# Editing a nanobody against human carboxypeptidase Z

The target was a portion of human carboxypeptidase Z (CPZ). The modelled site comprised a largely hydrophobic helical face, the end of another helix and the loop that followed it.

Target sequence: NPAGECHRPPAADSATCVDLQLRTCSDAAYNHTTFPNLLQHRSWEVVEASSEYILLSVLHQLLEGQCNPDLRLLGCAVLAPRCEGGWVRRPCRHICEGLREVCQPAFDAIDMAWPYFLDCHRYFTREDEGCYDP

Starting nanobody (VHH): QVQLQESGGGLVQPGGSLRLSCAASGFTFDSYAMSWVRQAPGEGREWVSSISSSGGRTWYADSVKGRFTIARDNVKNTLYLLMDSLKSDDTAVYYCAKPYERGYWMPFDYWGQGTQVTVSS

Computed backbone of the complex, before any changes:
């Protein structure tokens, strides 16, 4: 719903875009990402060994299909952020907040806290800052 | 100081069984969920199984469900993985992993050194 206008990303996020190469994220709506990612991982090898990627790759099984694929794609936007024309785009905060509200009961059912790397205020930006809907 | 020491790996034939152990020290073992994670050569780490702090709930990756059993002994501070019906695809280094906080399964803040499991004919 926000205007789909292209906003200039923060100056510190000018970047070299590379091919997205995470199997868990192969159905993302974009094909390019950058390093470092939003968690400061600097290579695919580091991402694929990380606890964040391990959790992301199994959330479907843990939540018995609930919230998938939206939650998985939200995580992909953190681990493999969209890179477009040399600029990094951050995912929208309101999408994160909405998913957290809807999905929290599924996490509660397995005694699991909302993932720390999906903190809606740390990794997700407001619509007036040029975010996109993952 | 947190220490996790895996053992029990080895070379087995397809269809065989192994029991992995992870001796834990340096933290309140019975307050944390624990996990097994494995890594095959040239691949990323794959979650295998998790068990709640009390042992009352267990979770398994689809690839191992029905063949592997996770267990814990909170008196001996030891985590186990009983592996039956082993296949060549189970060849990997197996790590036990401790989460950072009780409210999370991840991130893992400590891993053991791993134990090698090799399944070959």
């Amino acid at each position: 719903n926000p205007a789909g206008e292209c906003h200039r990303p923060p100056a510190a996020d000018s970047a070299t875009c590379v091919d997205l190469q995470l199997r868990t994220c192969s159905d993302a709506a974009y094909n390019h990402t950058t390093f470092p990612n939003l968690l400061q991982h600097r290579s695919w090898e580091v991402v694929e060994a990380s606890s964040e990627y391990i959790l992301l790759s199994v959330l479907h099984q843990l939540l018995e299909g609930q919230c998938n694929p939206d939650l998985r794609l939200l995580g992909c936007a953190v681990l493999a952020p969209r890179c477009e024309g040399g600029w990094v785009r951050r995912p929208c905060r309101h999408i994160c907040e909405g998913l957290r509200e809807v999905c929290q009961p599924a996490f509660d059912a397995i005694d699991m806290a909302w993932p720390y790397f999906l903190d809606c205020h740390r990794y997700f930006t407001r619509e007036d800052e040029g975010c996109y809907d993952p | 100081q947190v220490q996790l020491q895996e053992s029990g790996g080895g070379l087995v034939q397809p269809g065989g069984s192994l029991r992995l152990s992870c001796a834990a020290s340096g933290f309140t073992f019975d307050s944390y969920a624990m996990s097994w994670v494995r890594q095959a050569p040239g691949e990323g780490r794959e979650w295998v199984s998790s068990i709640s702090s009390s042992g009352g709930r267990t979770w398994y990756a689809d690839s191992v469900k029905g063949r592997f059993t996770i267990a814990r002994d909170n008196v001996k501070n030891t985590l186990y993985l009983l592996m039956d019906s082993l296949k060549s695809d189970d060849t990997a280094v197996y790590y036990c992993a401790k989460p950072y906080e009780r409210g999370y399964w991840m991130p893992f803040d400590y891993w053991g050194q791993g134990t090698q499991v090799t399944v070959s004919s």

Numbering runs sequentially along each chain, without an antibody scheme. Every structure and every gain, loss or tie below was computed rather than measured. Each variant was built on and compared with the best design so far, called the reference.

## CDR3 against the helical face

The first variant combined M106F and F108W, and the predicted verdict was greatly improved binding. In the binder's CDR3, Met106 had rested against target Leu55, whereas Phe106 also reached Ser51, Met112, Tyr116 and Phe117. Binder Phe108 had made a backbone hydrogen bond to target Ser51, while Trp108 lay against Ser51 and Ile54.

A rigid ring at 106 plausibly filled the hydrophobic space between helix and loop better, and the broad indole at 108 could cover more of the helix. Neither edit was tried alone, and both entered the reference.

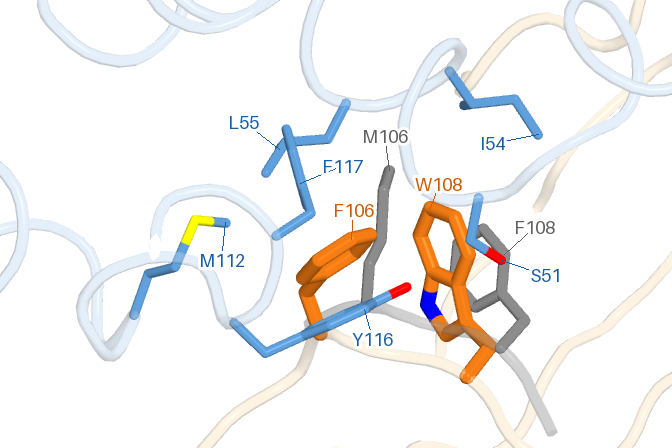
M106F and F108W beside target Ser51, Ile54, Leu55, Met112, Tyr116 and Phe117, with old side chains gray, new ones orange and target residues blue. Dashes in these pictures mark polar contacts in a single prediction; some don't hold up in repeat predictions, and the text doesn't count them.

After S35N, F106M and W108F, predicted affinity stood far below that of the reference. This was the starting sequence with a CDR1 edit that made no lasting target contact. The binder shifted, and its Met106 lacked the ring's contacts with target Ser51, Tyr116 and Phe117. Losing the Phe106 and Trp108 pair was the likeliest cause, and the reference stayed.

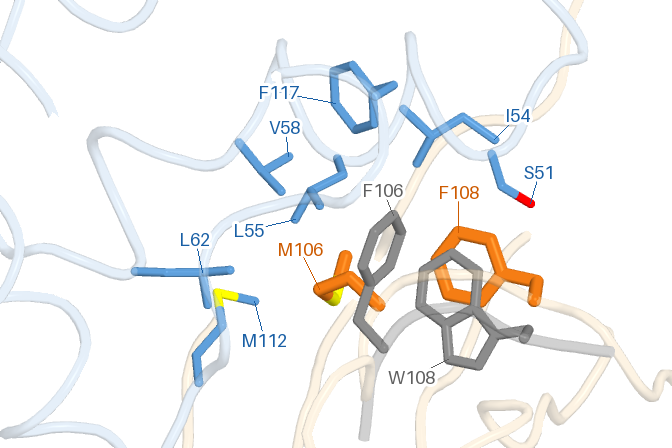
F106M and W108F with target residues including Ser51, Ile54, Leu55, Leu62 and Met112.

Combining G103N with F106M and W108F seemed to hurt modelled binding badly. Binder Gly103 had only grazed target Asp111. The variant could not be placed reliably, so its contacts were unknown, though undoing the same pair may have been enough to explain the loss.

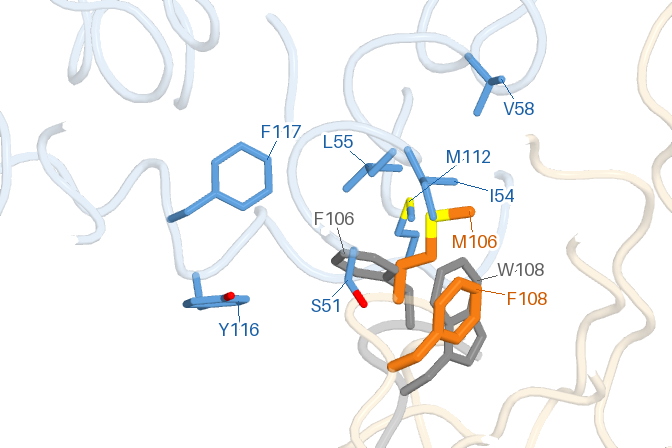
F106M and W108F with target residues including Ser51, Ile54, Leu55, Tyr116 and Phe117.

## CDR2 and CDR3 around target Asp111

The variant with R57H and Y104V was predicted to bind far less strongly. In CDR2, Arg57 had formed a salt bridge with target Asp111 and a hydrogen bond to the backbone of Ala109. In CDR3, Tyr104 had covered target Asp111, Met112 and Ala113. No trustworthy arrangement emerged, but a shorter, mostly neutral histidine and a small valine would presumably struggle to replace them.

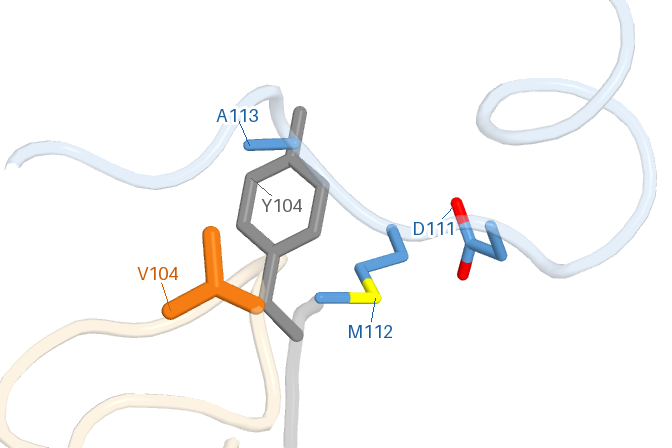
Y104V beside target Asp111, Met112 and Ala113.

Introducing R57V, Y104R and F106Y sharply lowered the binder's computed affinity. Its Val57 made no stable contact, Arg104 merely brushed target Ala113 and Tyr116, and Tyr106 kept only target Leu55 and Tyr116 as the binder moved. The lost salt bridge and thinner packing probably both mattered, and the edits were dropped.

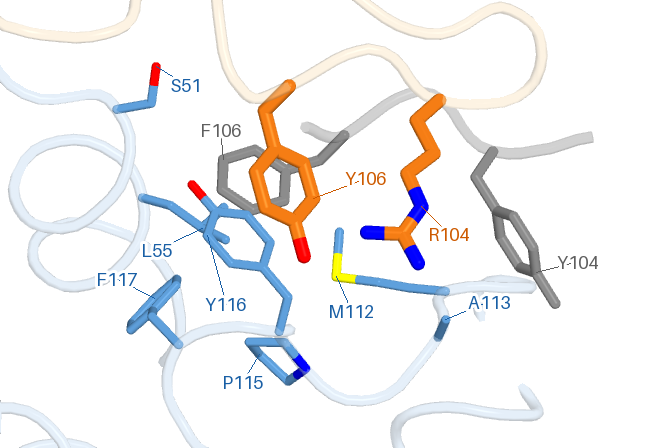
F106Y and Y104R with target residues including Leu55, Met112, Ala113 and Tyr116.

## CDR positions behind the contact surface

For A33G, E101S and R102K together, the computed verdict was improved binding. None of these CDR1 and CDR3 positions held a lasting target contact before or after, so contacts did not explain the gain. An effect on loop shape was one possibility. All three joined the reference.

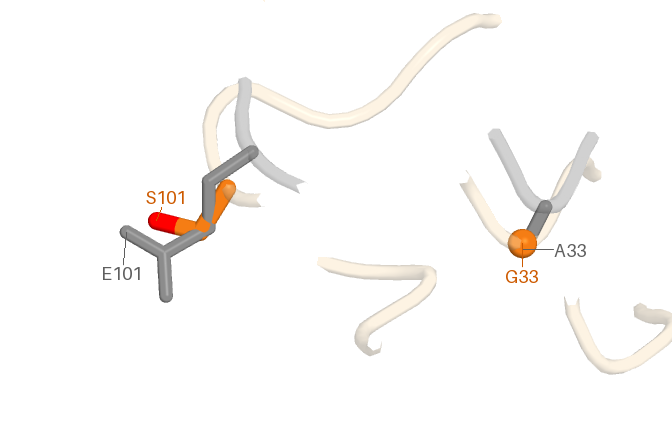
A33G and E101S, with no target residue near enough to draw.

With S31D and Y100H, expected affinity stood about level with that of the reference. Neither the old nor the new side chains engaged the target consistently, which fitted the tie. The edits were not kept.

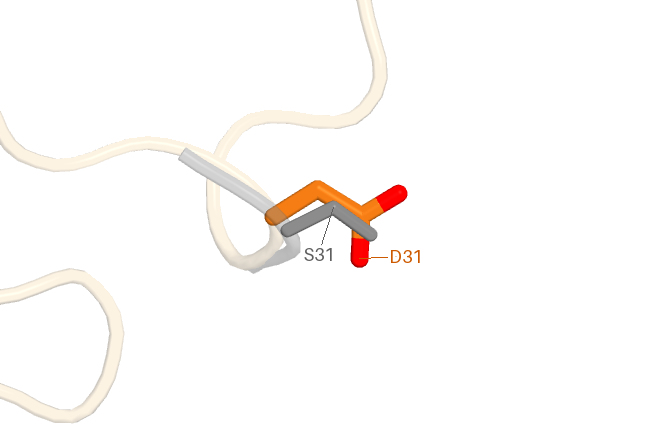
S31D, with no target residue close enough to show.

The Y100K edit appeared to hurt predicted binding and was discarded. Position 100 in CDR3 still had no stable target contact, but binder Phe106 lost its packing against target Tyr116. Since histidine had been tolerated alongside S31D, a ring here may have helped support the loop.

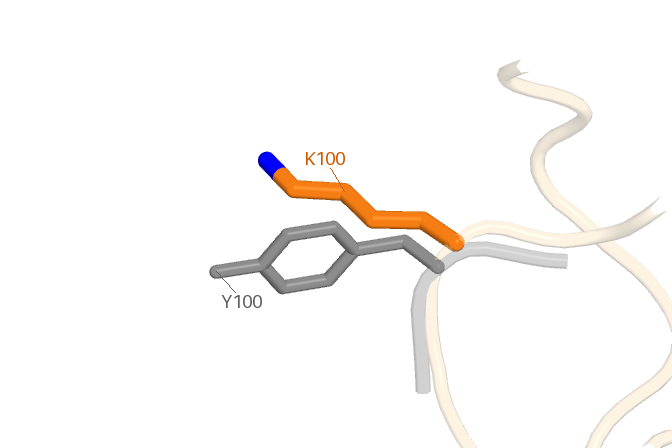
Y100K, with no target residue within drawing range.

## The target loop and the groove beside it

The variant carrying R57M and F106Y was expected to bind much less strongly. Binder Met57 only skimmed target Ala109 and Asp111, lacking arginine's charge and hydrogen bonding. Binder Tyr106 gained a hydrogen bond to the backbone of target Ser51 but lost Tyr116 and Phe117. As in the earlier tyrosine variant, the hydroxyl may have suited this greasy groove poorly.

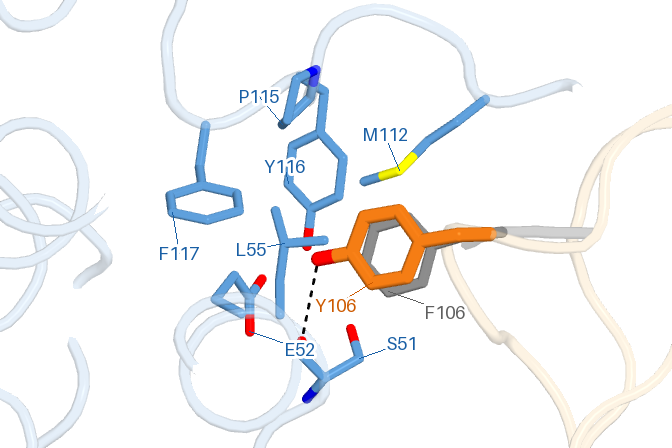
F106Y with target residues including Ser51, Leu55, Met112, Tyr116 and Phe117.

Putting R57I, G103H and Y104M into the binder greatly lowered its modelled affinity. Its Ile57 lost hold of the target, His103 scarcely met target Asp111, and Met104 retained only Ala113. Binder Trp59 also came away from target Ile110 and Asp111. New framework contacts, including a salt bridge from binder Glu43 to target Arg23, apparently could not compensate, and the reference stayed.

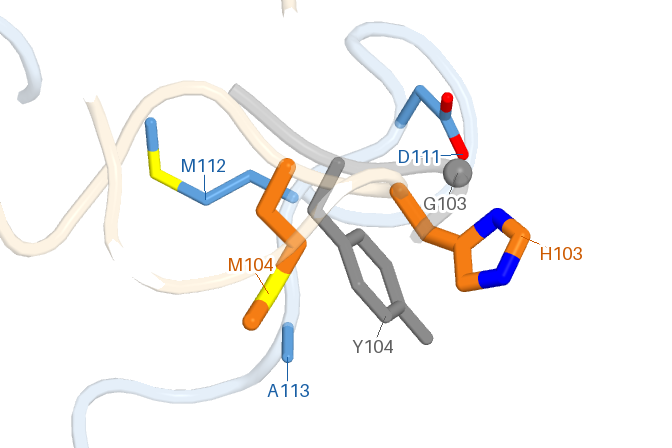
Y104M and G103H beside target Asp111, Met112 and Ala113.

## The rim of the interface

The predicted verdict on S101T was essentially unchanged binding. Neither small hydroxyl side chain made steady contact from this CDR3 position. A backbone hydrogen bond appeared between binder Arg45 and target Glu48 without evident benefit, and Ser101 was retained.

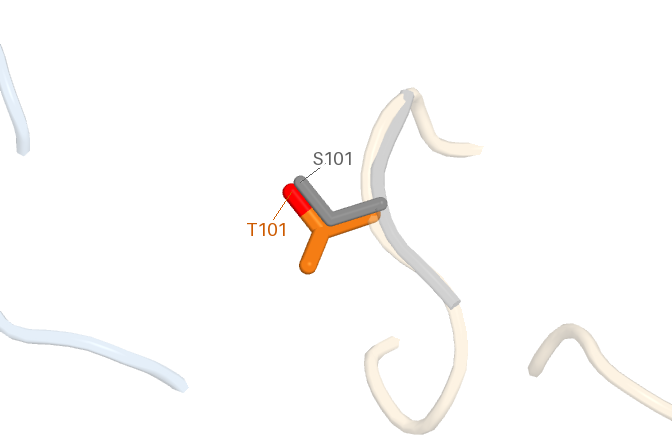
S101T, with no target residue near enough to appear.

After S52N, S53P, K102G and G103K, computed affinity stood slightly above that of the reference. Binder positions 52 in CDR2 and 103 in CDR3 still only grazed target Asp111, while 53 and 102 remained without stable contacts. A lysine near that acid might have offered some attraction, but no salt bridge appeared and the cause stayed unclear. All four were carried forward.

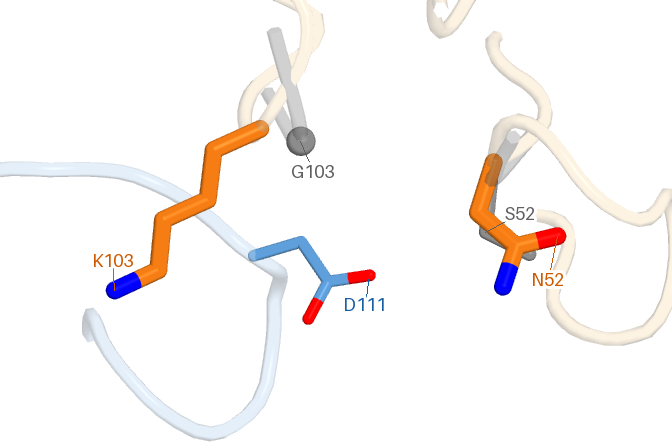
S52N and G103K near target Asp111.

## The hydrophobic stretch of CDR3

The W105R and F106W pair seemed to do severe harm to predicted binding. Binder Trp105 had nestled against target Leu62 and Met112 and hydrogen-bonded to the backbone of Ile110. The variant had no dependable placement. A charge on that hydrophobic surface, an oversized ring at 106, or both could have been responsible.

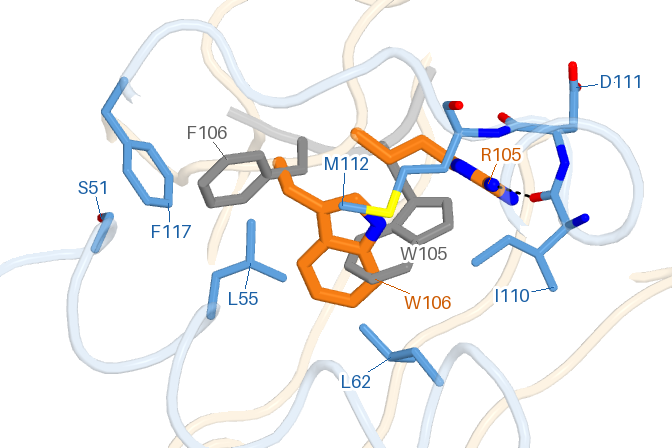
F106W and W105R with target residues including Leu55, Leu62, Ile110, Met112 and Phe117.

The P107F variant was predicted to bind about as strongly as the reference. Binder Pro107 had touched target Tyr116, whereas Phe107 also reached Ser51, Glu52, Leu55, Pro115 and Phe117. However, binder Trp47 lost target Val58, and binder Tyr104 lost target Asp111 and Met112. Gains and losses may have cancelled, and proline stayed.

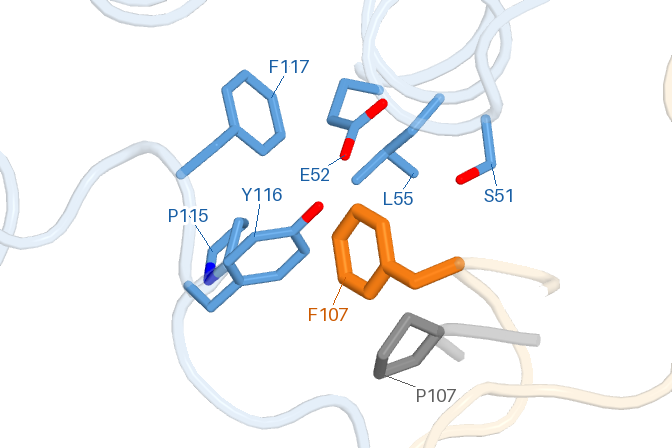
P107F among target Ser51, Glu52, Leu55, Pro115, Tyr116 and Phe117.

## The whole interface

The best design differed from the start by A33G, S52N, S53P, E101S, R102G, G103K, M106F and F108W. It had a confidently modelled interface and was predicted to bind far better than the starting nanobody.

Final sequence: QVQLQESGGGLVQPGGSLRLSCAASGFTFDSYGMSWVRQAPGEGREWVSSINPSGGRTWYADSVKGRFTIARDNVKNTLYLLMDSLKSDDTAVYYCAKPYSGKYWFPWDYWGQGTQVTVSS

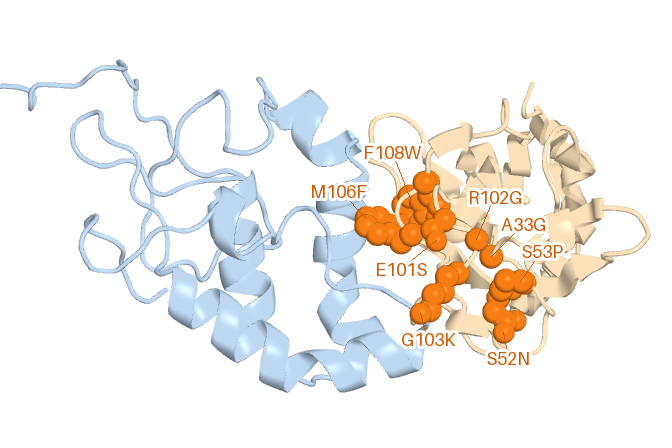
The final complex, with the target pale blue, the binder pale orange and side chains differing from the start as orange spheres.

The predictions favored an aromatic CDR3: Phe106 between target Leu55, Met112 and Phe117, Trp108 on Ser51 and Ile54, Trp105 across Leu62 and Met112, and Tyr104 along the Asp111 loop. They also favored a long, positive Arg57 opposite target Asp111. Binder Arg45, Trp47, Trp59, Asp62 and Pro107 completed the interface.

They disfavored variants that replaced Arg57, removed the rings at 104 or 105, or put methionine, tyrosine or tryptophan at 106, although all of that evidence came from combined edits. Lysine at 100 was unfavorable even alone, and extra bulk at 107 brought no predicted gain.